# Nanobody substitutions at a helical site on a bacterial GTP-binding protein

The target was a bacterial GTP-binding protein, or possibly one domain of it. The site was a largely helical surface with a short loop, rich in glutamate and interspersed with hydrophobic and basic residues. All structures and binding effects described here were computed, not measured.

Target sequence: MTLEKHDLVHEFPEYRERIHTLKTQDAHFARLFAEYHELDHEIRRVEQELETPSDAVVEQLKQRRVRLKDELYRLLQAA

Starting nanobody sequence: QVQLQESGGGLVQAGGSLRLSCAVSGITEIILALYWYRQAPGKQRELVAIIARTGVIAYADSAKGRFTISRDNTKNTVYLQMDNLKPEDTAVYYCNASTRGDPYWGQGTQVTVSS

Predicted starting complex, target first:
Amino acid sequence: MTLEKHDLVHEFPEYRERIHTLKTQDAHFARLFAEYHELDHEIRRVEQELETPSDAVVEQLKQRRVRLKDELYRLLQAA
Amino acid sequence: QVQLQESGGGLVQAGGSLRLSCAVSGITEIILALYWYRQAPGKQRELVAIIARTGVIAYADSAKGRFTISRDNTKNTVYLQMDNLKPEDTAVYYCNASTRGDPYWGQGTQVTVSS
């Protein structure tokens, strides 16, 4: 059973303060941040509810999460 | 409290189509995602499709290319369009709403696909 959280602050601890700043000052970043964490919640829920691997659904959600993480990282680097 | 009502199930010949609806009422908390699950007699429940509040959509391999999940926010309703139905799609179909707390389930709607 895989119940790992992919909290953005834990993924990019060196950007902790910049994450907080952008969440409050940049509507685009705030929207993507919320989308990332809501998606992470759903991935954990799906994994928790399935006794066998949730094959295609989980992989599709995880691919989307990677893309969101990459975009958030680009925004953190540019700030 | 959140209530879910499925409809649109029935008997259809193989190759046919059905459109399932999940009407959401009593929305007293944020719905993070809506899921369609199905369960055939004697089988484990399987996830068919998800539509997240953000618009993210995913499908099980058994559904890809044949089923389409969609949402009408003005009617608080989520749909599952099922095309090219096969006998193995026969099951009770449930909608499920994810929240920050415990999820909510509908009662289910029977889909029967004859060969």
């Amino acid at each position: 059973m895989t119940l790992e959280k992919h909290d953005l602050v834990h993924e990019f601890p060196e950007y902790r303060e910049r994450i907080h700043t952008l969440k409050t000052q940049d509507a685009h970043f705030a929207r993507l941040f919320a989308e990332y964490h809501e998606l992470d919640h759903e991935i954990r829920r799906v994994e928790q509810e399935l006794e066998t691997p949730s094959d295609a659904v989980v992989e599709q959600l995880k691919q989307r999460r990677v893309r969101l993480k990459d975009e958030l990282y680009r925004l953190l680097q540019a700030a | 409290q959140v209530q879910l009502q499925e409809s649109g199930g029935g008997l259809v010949q193989a190759g046919g189509s059905l459109r399932l609806s999940c009407a959401v009422s009593g929305i007293t908390e944020i719905i993070l995602a809506l899921y369609w699950y199905r369960q055939a007699p004697g089988k484990q429940r399987e996830l068919v499709a998800i539509i997240a509040r953000t618009g993210v959509i995913a499908y099980a391999d058994s559904a890809k290319g044949r089923f389409t999940i969609s949402r009408d926010n003005t009617k608080n309703t989520v749909y599952l369009q099922m095309d090219n139905l096969k006998p193995e799609d026969t099951a009770v179909y449930y909608c499920n709403a994810s929240t920050r707390g415990d999820p909510y389930w509908g009662q289910g709607t029977q889909v029967t696909v004859s060969s």

Residues are numbered sequentially along each chain, without an antibody numbering scheme. Each design was made from the current lead, initially the starting nanobody, and compared with it.

## Leu32Trp

Binder Leu32, in CDR1, rested against target His41. Set against the current lead, the Leu32Trp design was predicted to bind far more weakly. It yielded no reliable pose, so the structure did not explain why the indole was unfavorable in this background.

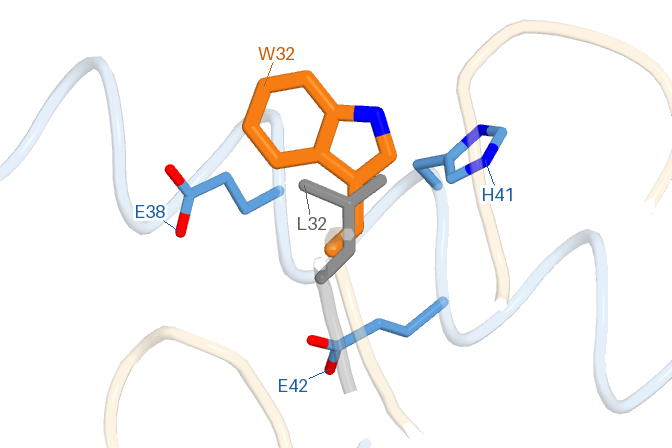
Leu32Trp near target Glu38, His41 and Glu42, with the old side chain gray, the new one orange and target residues blue. Each close-up shows one of several predicted models, with close polar atoms joined by dashes; only those that persist from model to model count as bonds in the text.

## Ser98Thr

In CDR3, binder Ser98 hydrogen-bonded to target Glu42 and lay against target Arg45. The modelled complex bearing Ser98Thr was likely much looser, and its geometry was uncertain. Threonine retains the hydroxyl, but its added methyl may have crowded this polar junction.

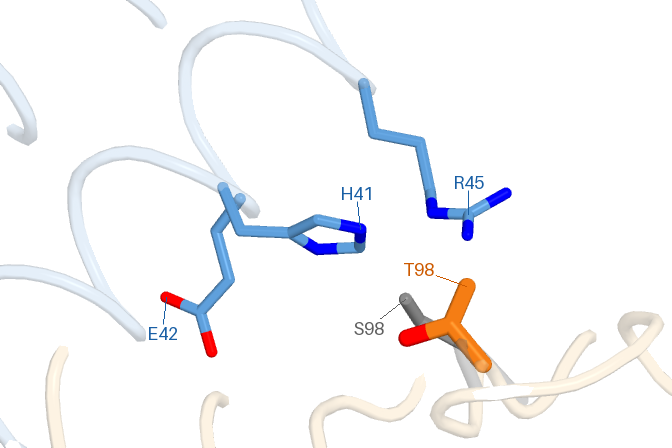
Ser98Thr beside target His41, Glu42 and Arg45.

## Val56Gln

Binder Val56, in CDR2, contacted target Arg64. With Val56Gln, predicted binding worsened sharply, and the nanobody could not be placed reliably. A polar amide may have been a poor match for the aliphatic stem of that arginine and the target leucines nearby.

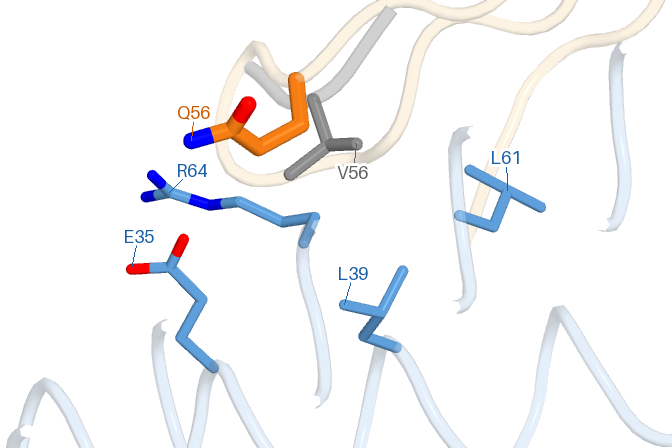
Val56Gln, overlaid on the earlier pose, with target Glu35, Leu39, Leu61 and Arg64.

## Arg53Glu

Binder Arg53, also in CDR2, formed a salt bridge with target Glu38. The Arg53Glu design was computed to be a far poorer binder than the current lead. No dependable pose emerged, but charge reversal probably replaced an attraction with repulsion from the acidic surface.

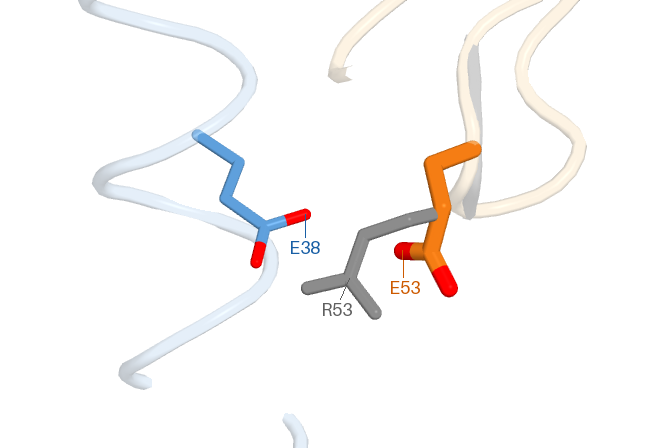
Arg53Glu, overlaid on the earlier pose, with target Glu38.

## Leu32Val

Leu32Val shortened the binder side chain that touched target His41. The resulting complex was expected to be much less stable and had no well-defined arrangement. Valine may have lacked the reach to cover the histidine ring.

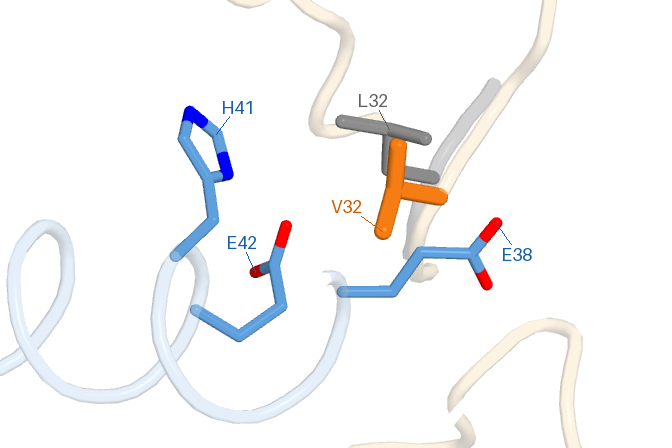
Leu32Val near target Glu38, His41 and Glu42.

## Arg53His

Arg53His put an imidazole in place of the binder group paired with target Glu38. Predicted binding fell steeply, leaving the orientation unresolved. Histidine is shorter than arginine and mostly uncharged at neutral pH, so it probably could not sustain the salt bridge.

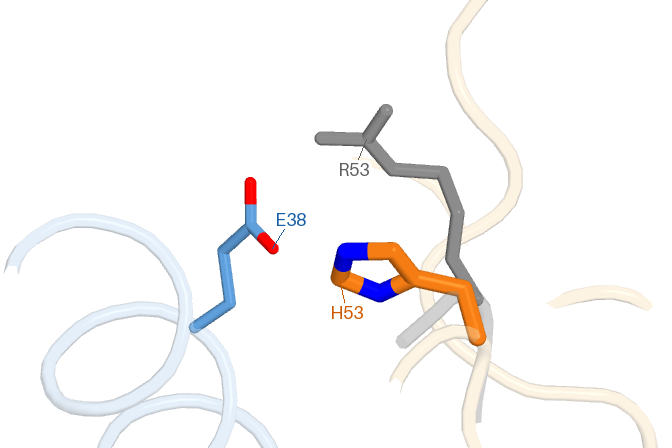
Arg53His with target Glu38.

## Tyr35Phe

Binder Tyr35, in CDR1, hydrogen-bonded to target Glu42 and packed against target Arg45 and Val46. Compared with the current lead, Tyr35Phe gave far inferior predicted binding. Although no trustworthy pose was obtained, the substitution removed only the hydroxyl, suggesting that its bond to the carboxylate was important.

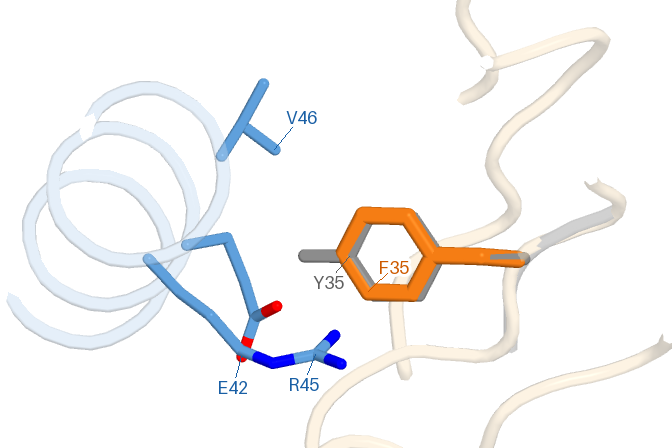
Tyr35Phe, overlaid on the earlier pose, with target Glu42, Arg45 and Val46.

## Leu32Thr, Tyr35Phe and Ile50Thr

This design altered binder Leu32, which met target His41; Tyr35, which bonded to target Glu42; and CDR2 Ile50, which grazed target Glu42, Val57 and Leu61. The complex was predicted to be much looser and could not be modelled with confidence. Tyr35Phe alone had been enough for such a loss, so the effects of the two threonines remained unknown.

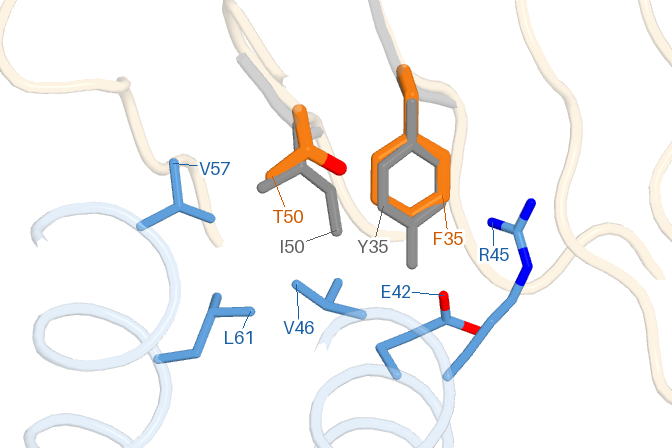
Tyr35Phe and Ile50Thr, overlaid on the earlier pose, with target Glu42, Arg45, Val46, Val57 and Leu61.

## Ala58Val

Binder Ala58, in CDR2, sat against target Val57, Gln60 and Leu61. Ala58Val caused a large drop in computed binding, with no settled pose. The methyl group may already have filled the available space, leaving little room for a branched side chain.

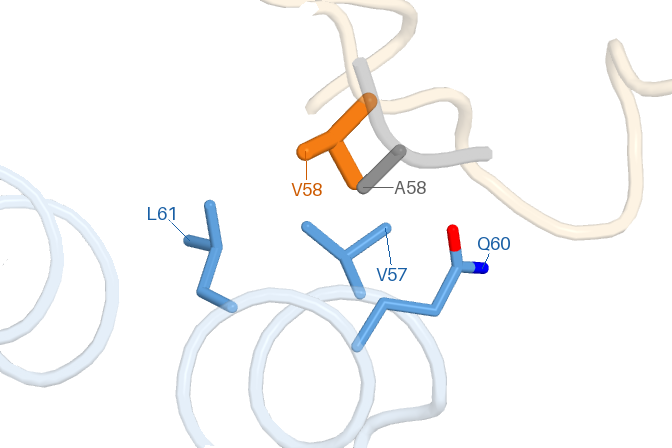
Ala58Val with target Val57, Gln60 and Leu61.

## Val56Leu

Val56Leu lengthened the binder side chain lying against target Arg64. Set against the current lead, this design showed superior predicted binding and replaced it. Leu56 kept the Arg64 contact and also reached target Leu39 and Leu61, although binder Pro103 lost its contact with target Arg45. Given the glutamine result, the benefit probably came from extra length that was also nonpolar.

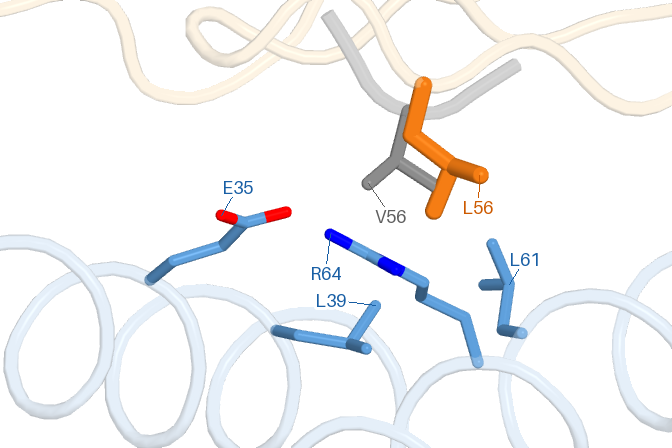
Val56Leu with target Glu35, Leu39, Leu61 and Arg64.

## Ala52Met

Binder Ala52, in CDR2, made no consistent contact with the target. The complex bearing Ala52Met was likely tighter, according to the prediction, and this design became the current lead. Met52 lay against target Glu38, Leu39 and Glu42, and binder Pro103 regained its contact with target Arg45. The flexible methionine plausibly filled vacant space over the leucine and the glutamates' aliphatic stems.

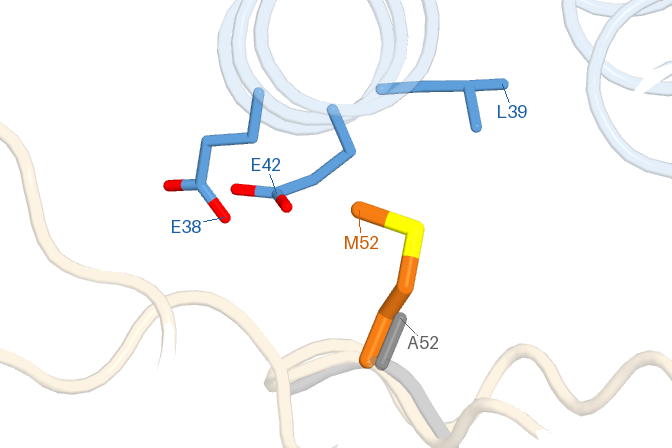
Ala52Met with target Glu38, Leu39 and Glu42.

## Leu32Trp, Asp102Gly and Pro103Ser

In the current lead, binder Leu32 touched target Glu38 and His41. In CDR3, Asp102 had no persistent partner, and Pro103 lay against target Arg45. With Leu32Trp, Asp102Gly and Pro103Ser together, predicted binding improved, and all three were carried forward.

Trp32 covered target His37 as well as Glu38 and His41. The Gly102 backbone hydrogen-bonded to target Arg45, which Ser103 also touched. In the binder framework, Arg45 gained a salt bridge to target Glu49 and Trp105 packed against the same glutamate, while binder Ala58 lost contact with target Val57.

A more flexible CDR3 may have allowed the nanobody to settle differently, but no single substitution could be credited. Leu32Trp had fared badly in the starting nanobody, so its accommodation presumably depended on the accompanying or earlier changes.

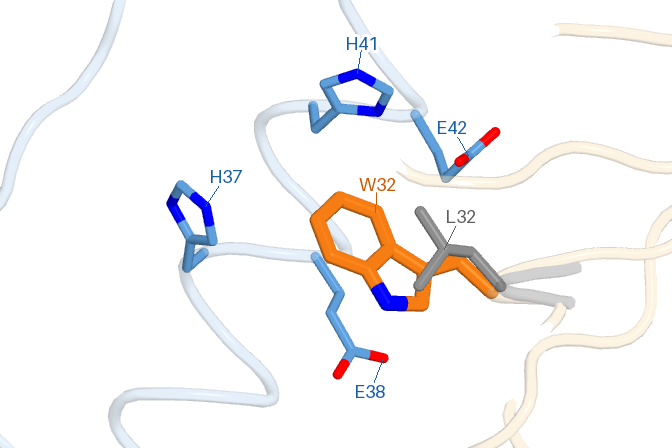
Leu32Trp with target His37, Glu38, His41 and Glu42.

## Arg100Gly

Binder Arg100, in CDR3, only brushed target His41 and Arg45. The Arg100Gly design was about equal to the current lead in predicted binding and was not adopted. Gly100 remained marginally in touch with His41, suggesting that the arginine side chain had contributed little.

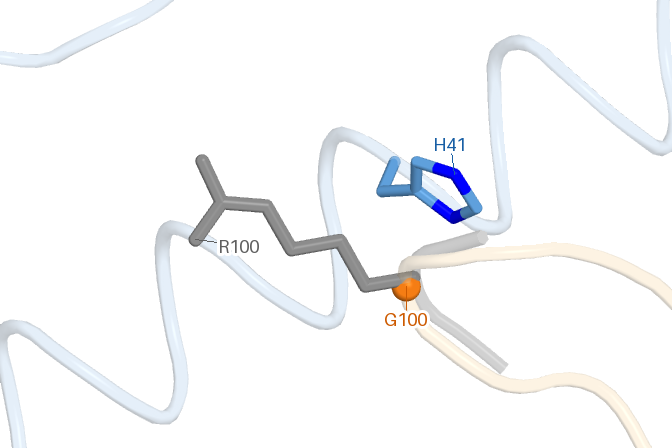
Arg100Gly with target His41.

## Tyr35Asn

Binder Tyr35 still hydrogen-bonded to target Glu42 and packed against target Val46. The modelled complex bearing Tyr35Asn was likely looser, and the current lead was retained. Asn35 preserved the hydrogen bond but lost Val46, while binder Ile50 gained contact with Glu42. Together with the phenylalanine result, this suggested that both the ring and the hydroxyl of tyrosine were useful.

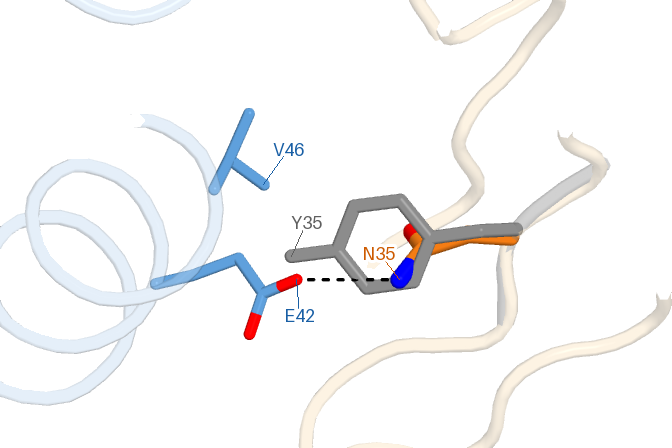
Tyr35Asn with target Glu42 and Val46.

## Arg53Tyr, Thr99Glu and Gly102Asp

Binder Arg53 paired with target Glu38, while the backbones of CDR3 Thr99 and Gly102 hydrogen-bonded to target Arg45. With Arg53Tyr, Thr99Glu and Gly102Asp, computed binding worsened greatly.

None of the new residues held a stable contact. Binder Trp32 left target His37 and His41, and the bridge from binder Arg45 to target Glu49 disappeared. New contacts from binder Arg100 to target Glu38, binder Asn96 to target Arg45 and binder Ala58 to target Val57 did not compensate. Removing a positive charge and adding two negative ones probably suited this acidic site poorly, although the individual effects were not separable.

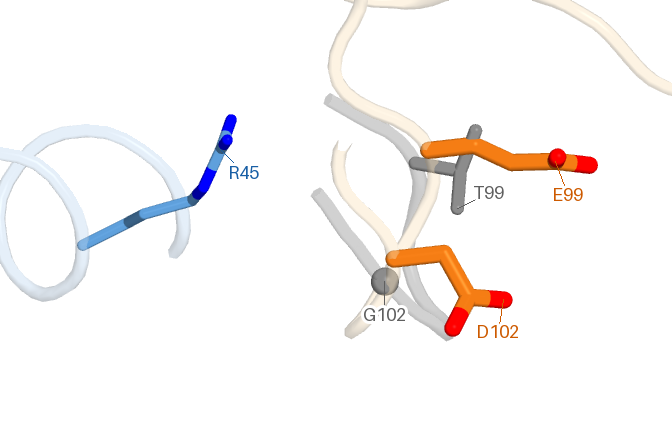
Thr99Glu and Gly102Asp with target Arg45.

## Met52Leu, Arg53Lys and Tyr59Asp

In the binder's CDR2, Met52 contacted target Glu38, Leu39 and Glu42, Arg53 bridged to Glu38, and the Tyr59 backbone bonded to target Gln60. The design combining Met52Leu, Arg53Lys and Tyr59Asp was predicted to bind far more weakly than the current lead. It produced no credible pose, and the cause could not be assigned. Branching at position 52, the shorter lysine and the added acid were all possible contributors.

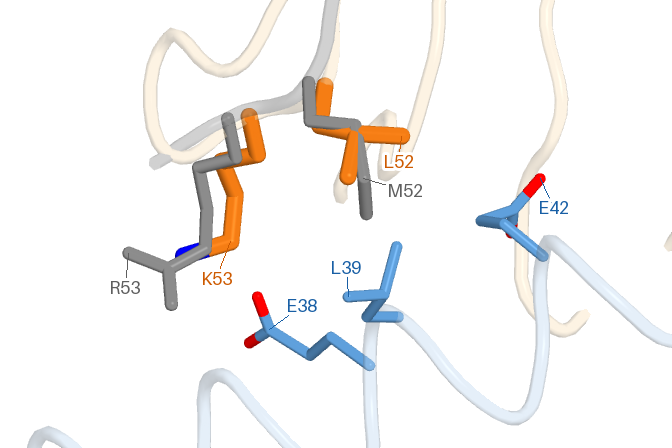
Met52Leu and Arg53Lys with target Glu38, Leu39 and Glu42.

## The final design and the target's preferences

The best design carried Leu32Trp, Ala52Met, Val56Leu, Asp102Gly and Pro103Ser. Its interface was modelled with confidence, and its predicted binding was far better than that of the starting nanobody.

Final nanobody sequence: QVQLQESGGGLVQAGGSLRLSCAVSGITEIIWALYWYRQAPGKQRELVAIIMRTGLIAYADSAKGRFTISRDNTKNTVYLQMDNLKPEDTAVYYCNASTRGGSYWGQGTQVTVSS

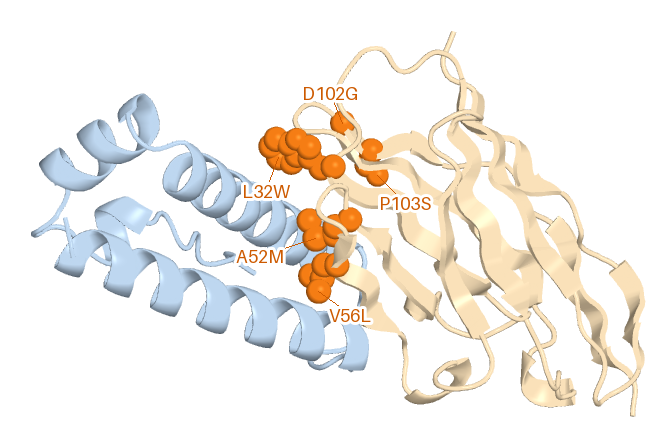
The whole final complex, with the target pale blue, the binder pale orange and side chains that differ from the start as orange spheres.

The predictions favored a set of polar anchors: binder Arg53 against target Glu38, and binder Tyr35 and Ser98 against target Glu42. Around these, they favored long nonpolar side chains at binder positions 52 and 56, with methionine and leucine converging on target Leu39 and the leucine extending to Leu61 and Arg64. Position 58 was better left as alanine than enlarged to valine.

Binder Trp32, over target His37, Glu38 and His41, was favored only in a design that also carried Gly102 and Ser103. In that arrangement, the CDR3 backbone engaged target Arg45, and the binder's framework Arg45 and Trp105 met target Glu49. The side chain at binder position 100 appeared dispensable.

The predictions argued against replacing binder Arg53, removing the ring or hydroxyl of Tyr35, branching Ser98, shortening residue 32 or placing a polar amide at position 56. Every design that added an acidic residue also fared much worse, although always alongside the loss of Arg53.